# Helix substitutions in a minibinder against centromere protein M

The target was centromere protein M from Mirini, a protein that in well-studied animals belongs to the inner kinetochore; the sequence used may be one domain of it. The binder was a 90-residue minibinder.

Target sequence: MSDIEDFSLIVFTPRQFLDRLELSFAAASNKHADTNRIQVSIKFASTVEELVQIGGSQVQADYVAIFVDIKEGNNILRCQQYLKSIPPMFVPTRLCIVNGSCRSGHLAATKDLVSLCDQYRIPIINSEILDDSSCKHVAEQIIRIALIAGGAAHGMPVVIPTPPDFEPNPNSVTARLSMSRASPVTQLSSDSIHHSV

Starting binder sequence: SEDILDIYEELLILQANKLEYILEQLKERGEDPELLREAEEALRLIERLLREIRKAKKSGDSGESKKRIKKRMKRISREANEIVERFFSQ

Here is the predicted structure of the unmutated complex.
């Protein structure tokens, strides 16, 4: 019988942050596997549609982190779209938003992001993902907060209810494509690899 | 490593924030006055326990205070979880 518990984290991120976040979250996750007997599985996606393609028809998560590059012009609209697609039970305690380019000085966009987070009582975290030290720190911080919020932290005396699975929006085009399972993007990429070199 | 009282404090802050969100939603809707009253009472108990945790951290009490806090933490957290489940099952 395994004595290691599973814990699922979803990270939504712009593609420019992905490589650094993958390294930092993998390192942080490995620390917890040995010391807390918890396996933290992490899925990365740029959109909910991409997440559903990776995970199939239903995606289980215990915590969600949304990373924002504040320099991008559509970051608030994108956050609002995530919040529409995420089951309401995640708000406010099983979700955080991260300003991943906090040193950029985009004051108006930063104020808009803070206002959105305040409206939903969502915690906001400031970080500079392209700085290695900052990226490693925020990954460790998020896993720690996620384990506490999910009731999986070492010594936690209470079971906290698991939120419902992510389900595709039945009205979205991507949701209909995910339900088919006939042509995942990764299968098409494999065919392309055969033609190179 | 982190002391267990720091973890308890952070969980209670999260649970208080969740209950405050639920209170705001119930007040806007004008629905379910019993659940609203239960959420208000649970929030008061959480705030009292937070003060006890902060006092215990400051004074350095550890053994007996931690056992009493853990027992209250279990009770309050179960009550808060029941309120959350009832709200979202509507």
């Amino acid at each position: 019988m395994s004595d290691i518990e599973d814990f699922s984290l979803i990270v939504f991120t712009p593609r420019q942050f992905l490589d650094r976040l993958e390294l930092s979250f993998a390192a942080a996750s490995n620390k917890h596997a040995d010391t807390n007997r918890i396996q933290v599985s992490i899925k990365f996606a740029s959109t909910v549609e991409e997440l559903v393609q990776i995970g199939g028809s239903q995606v289980q998560a215990d915590y969600v982190a949304i990373f924002v590059d504040i320099k991008e012009g559509n970051n608030i609209l994108r956050c609002q779209q995530y919040l529409k697609s995420i089951p309401p039970m995640f708000v406010p305690t099983r979700l955080c938003i991260v300003n991943g380019s906090c040193r950029s000085g985009h004051l108006a966009a930063t104020k808009d992001l803070v206002s959105l987070c305040d409206q939903y009582r969502i915690p906001i975290i400031n970080s500079e993902i392209l700085d290695d030290s900052s990226c490693k720190h925020v990954a460790e911080q998020i896993i720690r907060i996620a384990l506490i919020a999910g009731g999986a932290a070492h010594g936690m005396p209470v079971v906290i209810p698991t939120p419902p699975d992510f389900e595709p929006n039945p009205n979205s085009v991507t949701a209909r494509l995910s339900m088919s399972r006939a042509s995942p993007v990764t299968q098409l990429s494999s065919d392309s690899i055969h033609h190179s070199v | 490593s982190e002391d267990i009282l720091d973890i308890y404090e952070e969980l209670l802050i999260l649970q208080a924030n969740k209950l405050e969100y639920i209170l705001e939603q119930l007040k806007e809707r004008g629905e379910d006055p019993e659940l609203l009253r239960e959420a208000e009472e649970a929030l008061r108990l959480i705030e009292r326990l937070l003060r006890e945790i902060r006092k215990a951290k400051k004074s350095g009490d550890s053994g007996e205070s931690k056992k009493r806090i853990k027992k209250r933490m279990k009770r309050i957290s179960r009550e808060a979880n029941e309120i959350v489940e009832r709200f979202f099952s509507q």

All structures and binding outcomes described here were computed by a structure prediction model, not measured, and whether any of these proteins binds in reality is unknown.

In the starting design, helices 1 and 3 carried the interface. On helix 1, the binder's L11 and L14 lay against a nonpolar target surface that included I148, A149 and M156. Nearby, E2 and E10 formed salt bridges with the target's R144, while E20 and E24 did so with its R121. The side chain of N17 hydrogen-bonded to R121, and that of K18 to the backbone of M89 and V91. On helix 3, K70, M73 and K74 met P157, N81 hydrogen-bonded to the backbone of V159, E85 touched P161, and F88 covered P88 and M89. This design was the first template.

**1.** The first mutant carried L to N at position 14, in the middle of helix 1. It was predicted to bind far more weakly, and the starting design remained the template. L14 had packed against the target's T93 and A149. The mutant's placement was too uncertain for its new contacts to be read. A likely reason is that asparagine put a polar group where a nonpolar side chain had been buried.

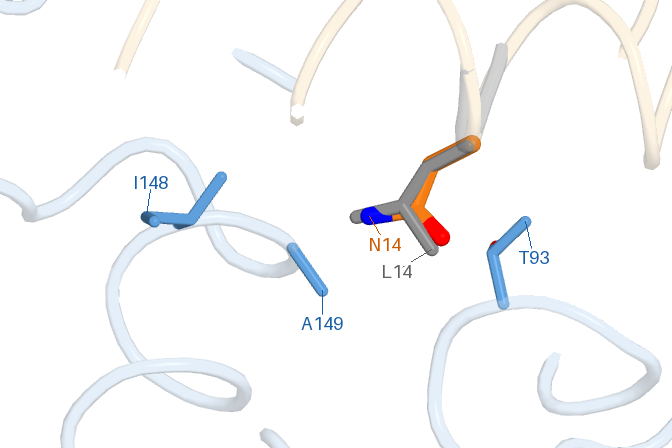
L14N laid onto the template's pose, with the old side chain in gray, the new one in orange and target residues T93, I148 and A149 in blue. Only one of the repeated predictions is pictured each time, with dashes for its possible hydrogen bonds; a bond that most other predictions lack is treated as absent in the text.

**2.** The next substitution was E to M at position 85, late in helix 3. It was predicted to stabilize the complex, and this mutant became the template. E85 had rested on the target's P161; M85 lay against M89 and V159 instead. The binder also shifted, so that Y8 and K70 now met M156 and I7 reached H154, while E10 gave up its salt bridge with R144 but still touched I148. The gain probably reflects a nonpolar side chain replacing a charged one beside nonpolar target residues.

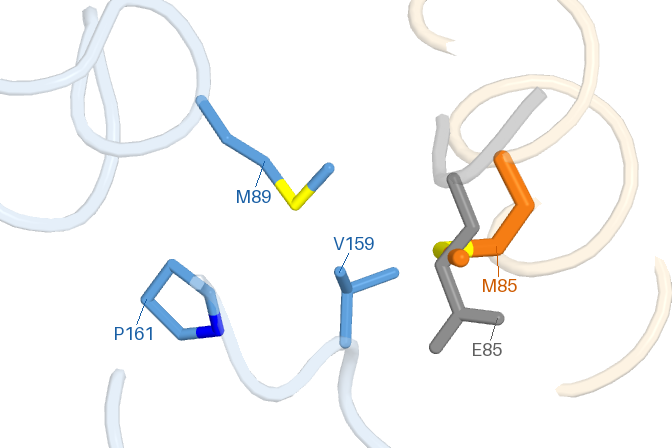
E85M, with target residues M89, V159 and P161.

**3.** K to F at position 74 changed a helix 3 residue facing the target's M156. The mutant was predicted to be greatly destabilized, and the template was kept. F74 packed on P157 and V158, but the binder moved, and I7, Y8 and K70 lost their contacts with H154 and M156. The larger aromatic ring may have fitted only by displacing its neighbors.

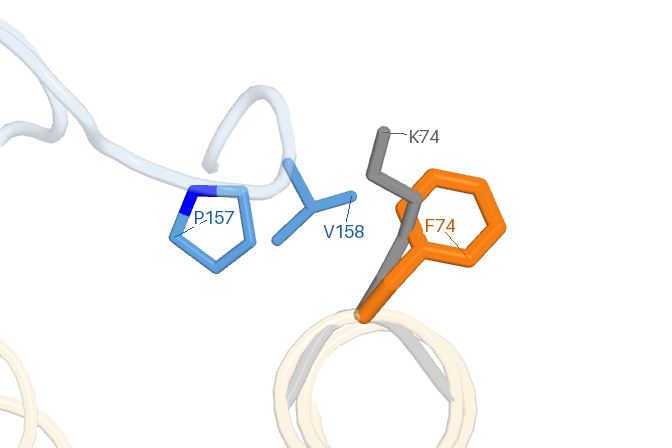
K74F, with the old binder laid onto the new pose and target residues P157 and V158.

**4.** At position 16 on helix 1, A was changed to R. This mutant was expected to be a weaker binder, and the template stood. Neither A16 nor R16 held a lasting contact with the target. Even so, the pose shifted: Y8 moved from M156 to P157 and hydrogen-bonded to the backbone of G155, while L11 lost I148. The long, charged side chain may have disturbed the fit, but the contacts do not show how.

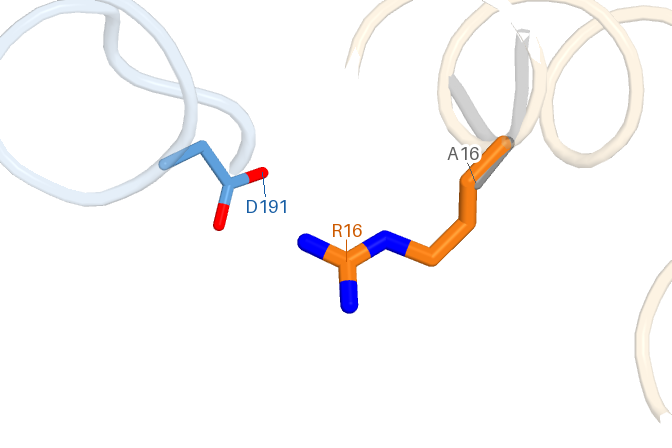
A16R, with the old binder laid onto the new pose and target residue D191.

**5.** Two substitutions came together: E to F at position 10 on helix 1, and F to M at position 88 near the end of helix 3. The pair was predicted to impair binding severely, so the template did not change. E10 had packed on the target's I148, close to R144, and F88 on P88 and M89. No reliable pose emerged for the double mutant. Loss of negative charge near R144 may have contributed, but the two effects cannot be separated.

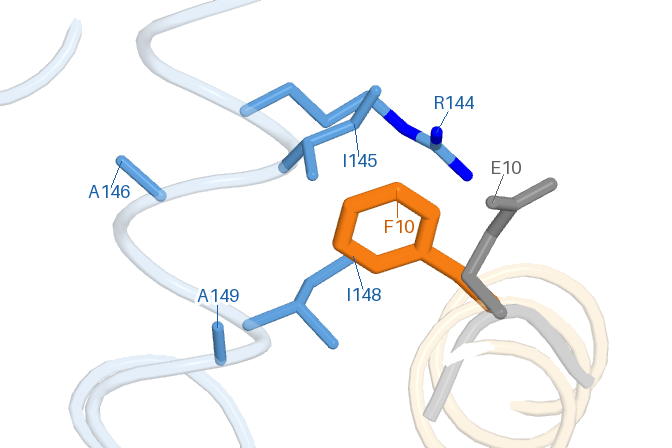
E10F laid onto the template's pose, with target residues R144, I145, A146, I148 and A149.

**6.** E to Q at position 24 altered a residue on the stretch of helix 1 that faces the target's R121. The mutant was predicted to bind more weakly, and the template was retained. E24 had formed a salt bridge with R121. Q24, similar in size but uncharged, hydrogen-bonded through its side chain to the backbone of Q119 instead. The new bond apparently did not make up for the lost charge pairing.

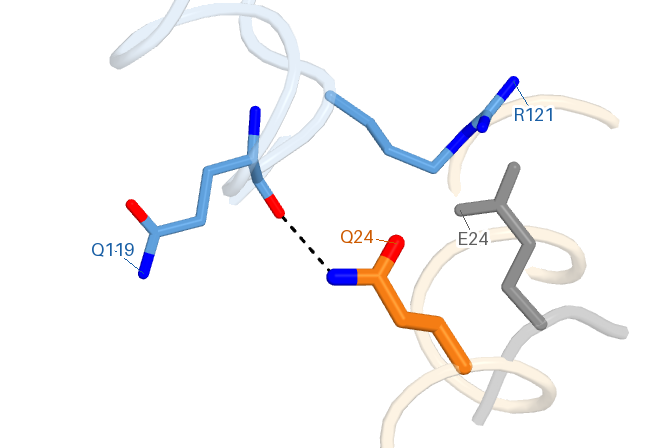
E24Q, with target residues Q119 and R121.

**7.** L to P at position 11 placed a proline within helix 1. The change was predicted to destabilize the complex strongly, and the template carried on. L11 had touched the target's I148, H154 and M156; P11 kept only M156. Further along the binder, E2 lost both its packing and its salt bridge with R144, and I7 lost I148. Proline is a poor fit inside a helix, so a disturbed helix 1 is a plausible cause.

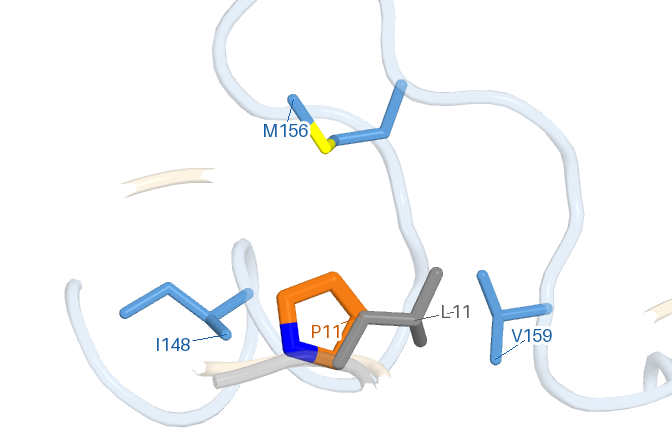
L11P, with the old binder laid onto the new pose and target residues I148, M156 and V159.

**8.** Position 81 on helix 3 was changed from N to E. A much weaker binder was expected, and the template stayed in place. The side chain of N81 had hydrogen-bonded to the backbone of the target's P157 while packing on V158 and V159. E81 lost that bond and sat against I160 and P161. A charged group among nonpolar residues, without the former hydrogen bond, is a reasonable explanation.

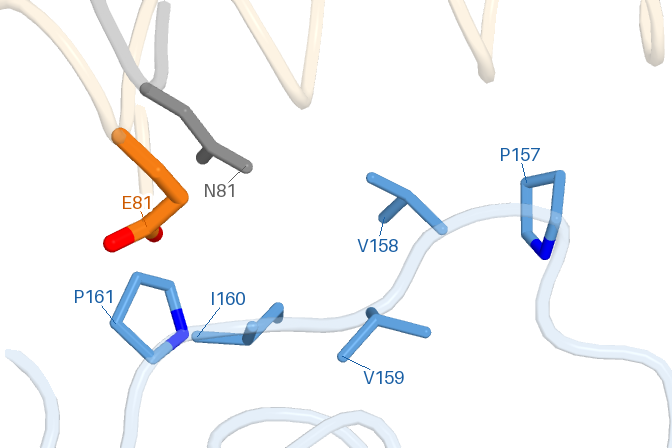
N81E, with target residues P157, V158, V159, I160 and P161.

**9.** E to F at position 10 was tried again, this time with R to V at position 78 on helix 3. The double mutant was predicted to bind far more weakly, and the template was unchanged. F10 found nonpolar partners in the target's P123, I145 and I193, while V78 lost the contact R78 had made with P157. The binder shifted, and N17 lost its hydrogen bonds to R121. The bulky ring may have drawn helix 1 out of place, though the share of each substitution is unknown.

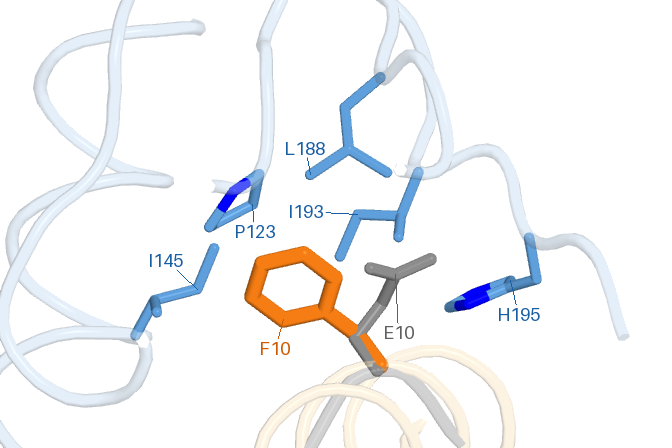
E10F, with the old binder laid onto the new pose and target residues P123, I145, L188, I193 and H195.

**10.** This mutant combined K to L at position 18 on helix 1 with S to F at position 77 on helix 3. Binding was predicted to be greatly impaired, and the template persisted. K18 had hydrogen-bonded through its side chain to the backbone of the target's M89 and V91; L18 kept packing on P92 and T93 but could not form those bonds. F77 moved from P157 to V158. The lost hydrogen bonds offer a likely partial reason, but the larger residue at 77 may also have mattered.

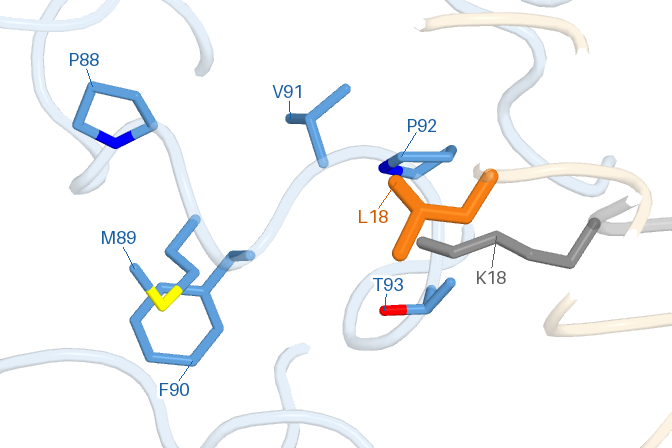
K18L, with target residues P88, M89, F90, V91, P92 and T93.

**11.** Position 81 was revisited with N to Y. The mutant was predicted to be much less stable in complex, and the template held. Y81 still packed on the target's V158 and V159 and added P161, but the hydrogen bond to the backbone of P157 was gone. As with glutamate at this position, extra packing seemingly did not repay that loss.

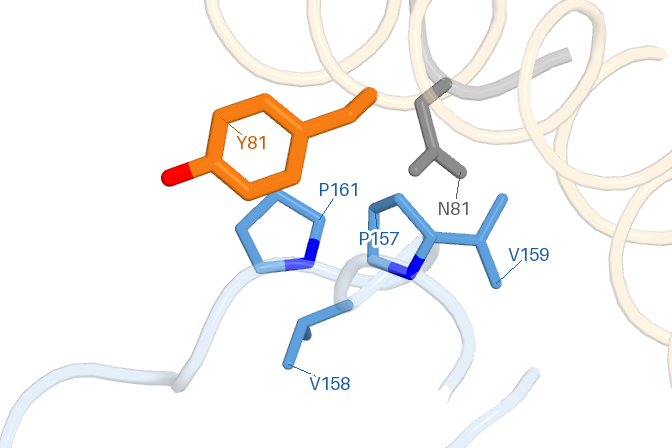
N81Y, with target residues P157, V158, V159 and P161.

**12.** Y to L at position 21 replaced an aromatic residue on helix 1. It was predicted to weaken binding, and the template was not replaced. Y21 had spread over the target's V91, P92, Y120 and R121; L21 kept V91 and Y120, lost P92 and R121, and reached L177. E10 regained its salt bridge with R144, yet L11 lost I148. The smaller, nonaromatic side chain probably covered this surface less well.

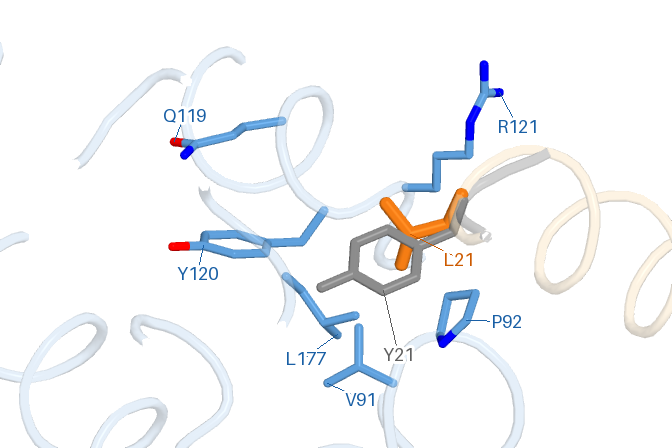
Y21L, with the old binder laid onto the new pose and target residues V91, P92, Q119, Y120, R121 and L177.

**13.** At position 10, E was changed to R, with no other substitution. The mutant was expected to be a far weaker binder, and the template remained. E10 had packed on the target's I148, and no trustworthy pose was found for R10. Placing a positive charge near the target's R144 would be expected to cause repulsion.

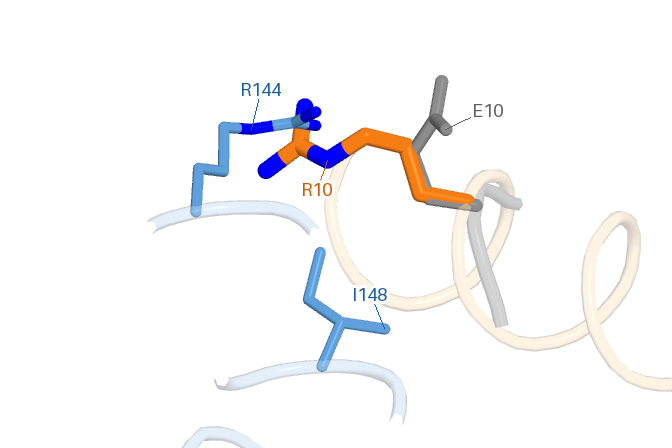
E10R laid onto the template's pose, with target residues R144 and I148.

**14.** Two helix 3 residues changed together: K to N at position 70 and F to G at position 88. This was predicted to destabilize the complex severely, and the template was kept once more. K70 had met the target's M156, and F88 had covered P88 and M89. The model gave no dependable pose for the mutant. Glycine has no side chain with which to cover those residues, which may explain much of the loss, but the part played by K70N is unknown.

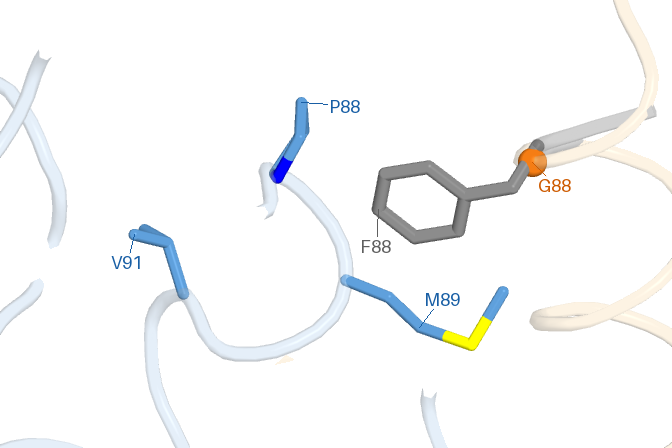
F88G laid onto the template's pose, with target residues P88, M89 and V91.

**15.** The next pair was Q to R at position 25 on helix 1 and A to V at position 80 on helix 3. It was predicted to improve binding, and the double mutant became the new template. R25 only grazed the target's Q119, and V80, like A80 before it, held no steady contact. I4 gained H154, while K70 lost M156 and M85 lost M89. These contacts do not account for the gain, and neither substitution can be given the credit.

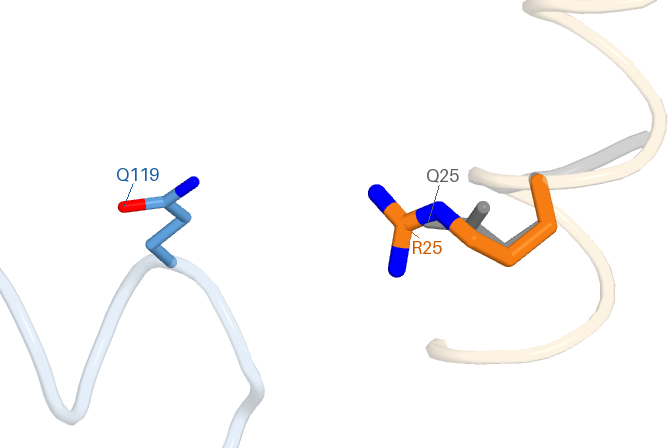
Q25R, with target residue Q119.

**16.** The last mutant joined K to Q at position 74 with R to L at position 78, both on helix 3. It was predicted to bind about as tightly as the template, which was therefore left unchanged. Q74 kept the contact with the target's M156, and L78 packed on P157, which R78 had only brushed. I4 lost H154. The small gains and losses may simply have balanced.

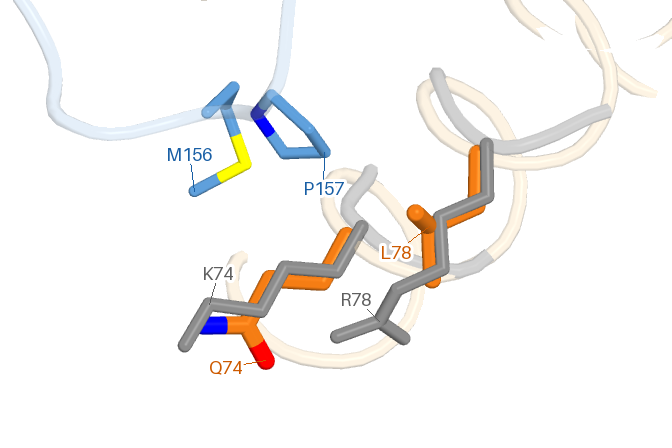
K74Q and R78L, with target residues M156 and P157.

The overall best design was therefore the starting binder with E85M, Q25R and A80V, predicted to bind far more tightly than the original.

Final binder sequence: SEDILDIYEELLILQANKLEYILERLKERGEDPELLREAEEALRLIERLLREIRKAKKSGDSGESKKRIKKRMKRISREVNEIVMRFFSQ

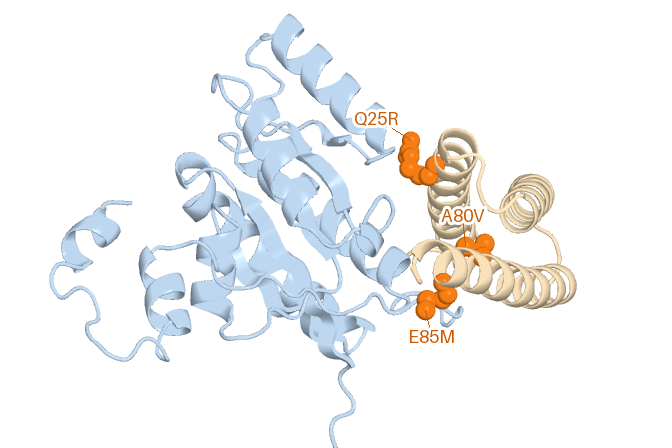
The whole final complex, with the target in pale blue, the binder in pale orange and the side chains that differ from the start as orange spheres.

**What this target wants from a binder**

The predictions favored a helix 1 that set nonpolar side chains against the target's I148, A149 and M156, with charged and polar groups around them. Leucine suited positions 11 and 14; proline at the first and asparagine at the second were both strongly disfavored. Glutamate was favored at position 10, near R144: arginine alone failed badly there, and phenylalanine did so in two different pairs. Glutamate also suited position 24, where it paired with R121 and glutamine was weaker. Tyrosine was preferred to leucine at position 21. Lysine at 18 appeared valuable for its hydrogen bonds to the target's backbone, although its replacement was tested only alongside S77F. Position 16 favored a small alanine over arginine, despite making no steady contact.

On helix 3, asparagine at position 81 was favored for its hydrogen bond to the target's backbone, which neither glutamate nor tyrosine preserved. Methionine was better than glutamate at 85, beside V159. Phenylalanine at 88 covered P88 and M89, and both mutants lacking it did badly, though each carried a second change. Position 74 favored lysine over phenylalanine and seemed to tolerate glutamine when paired with R78L. Arginine at 25 and valine at 80 helped as a pair, for reasons the contacts left open.

Overall, the predictions advised against polar groups in the nonpolar center, positive charge near R144, proline within helix 1, and bulky replacements that gain packing at the cost of established hydrogen bonds or the binder's position.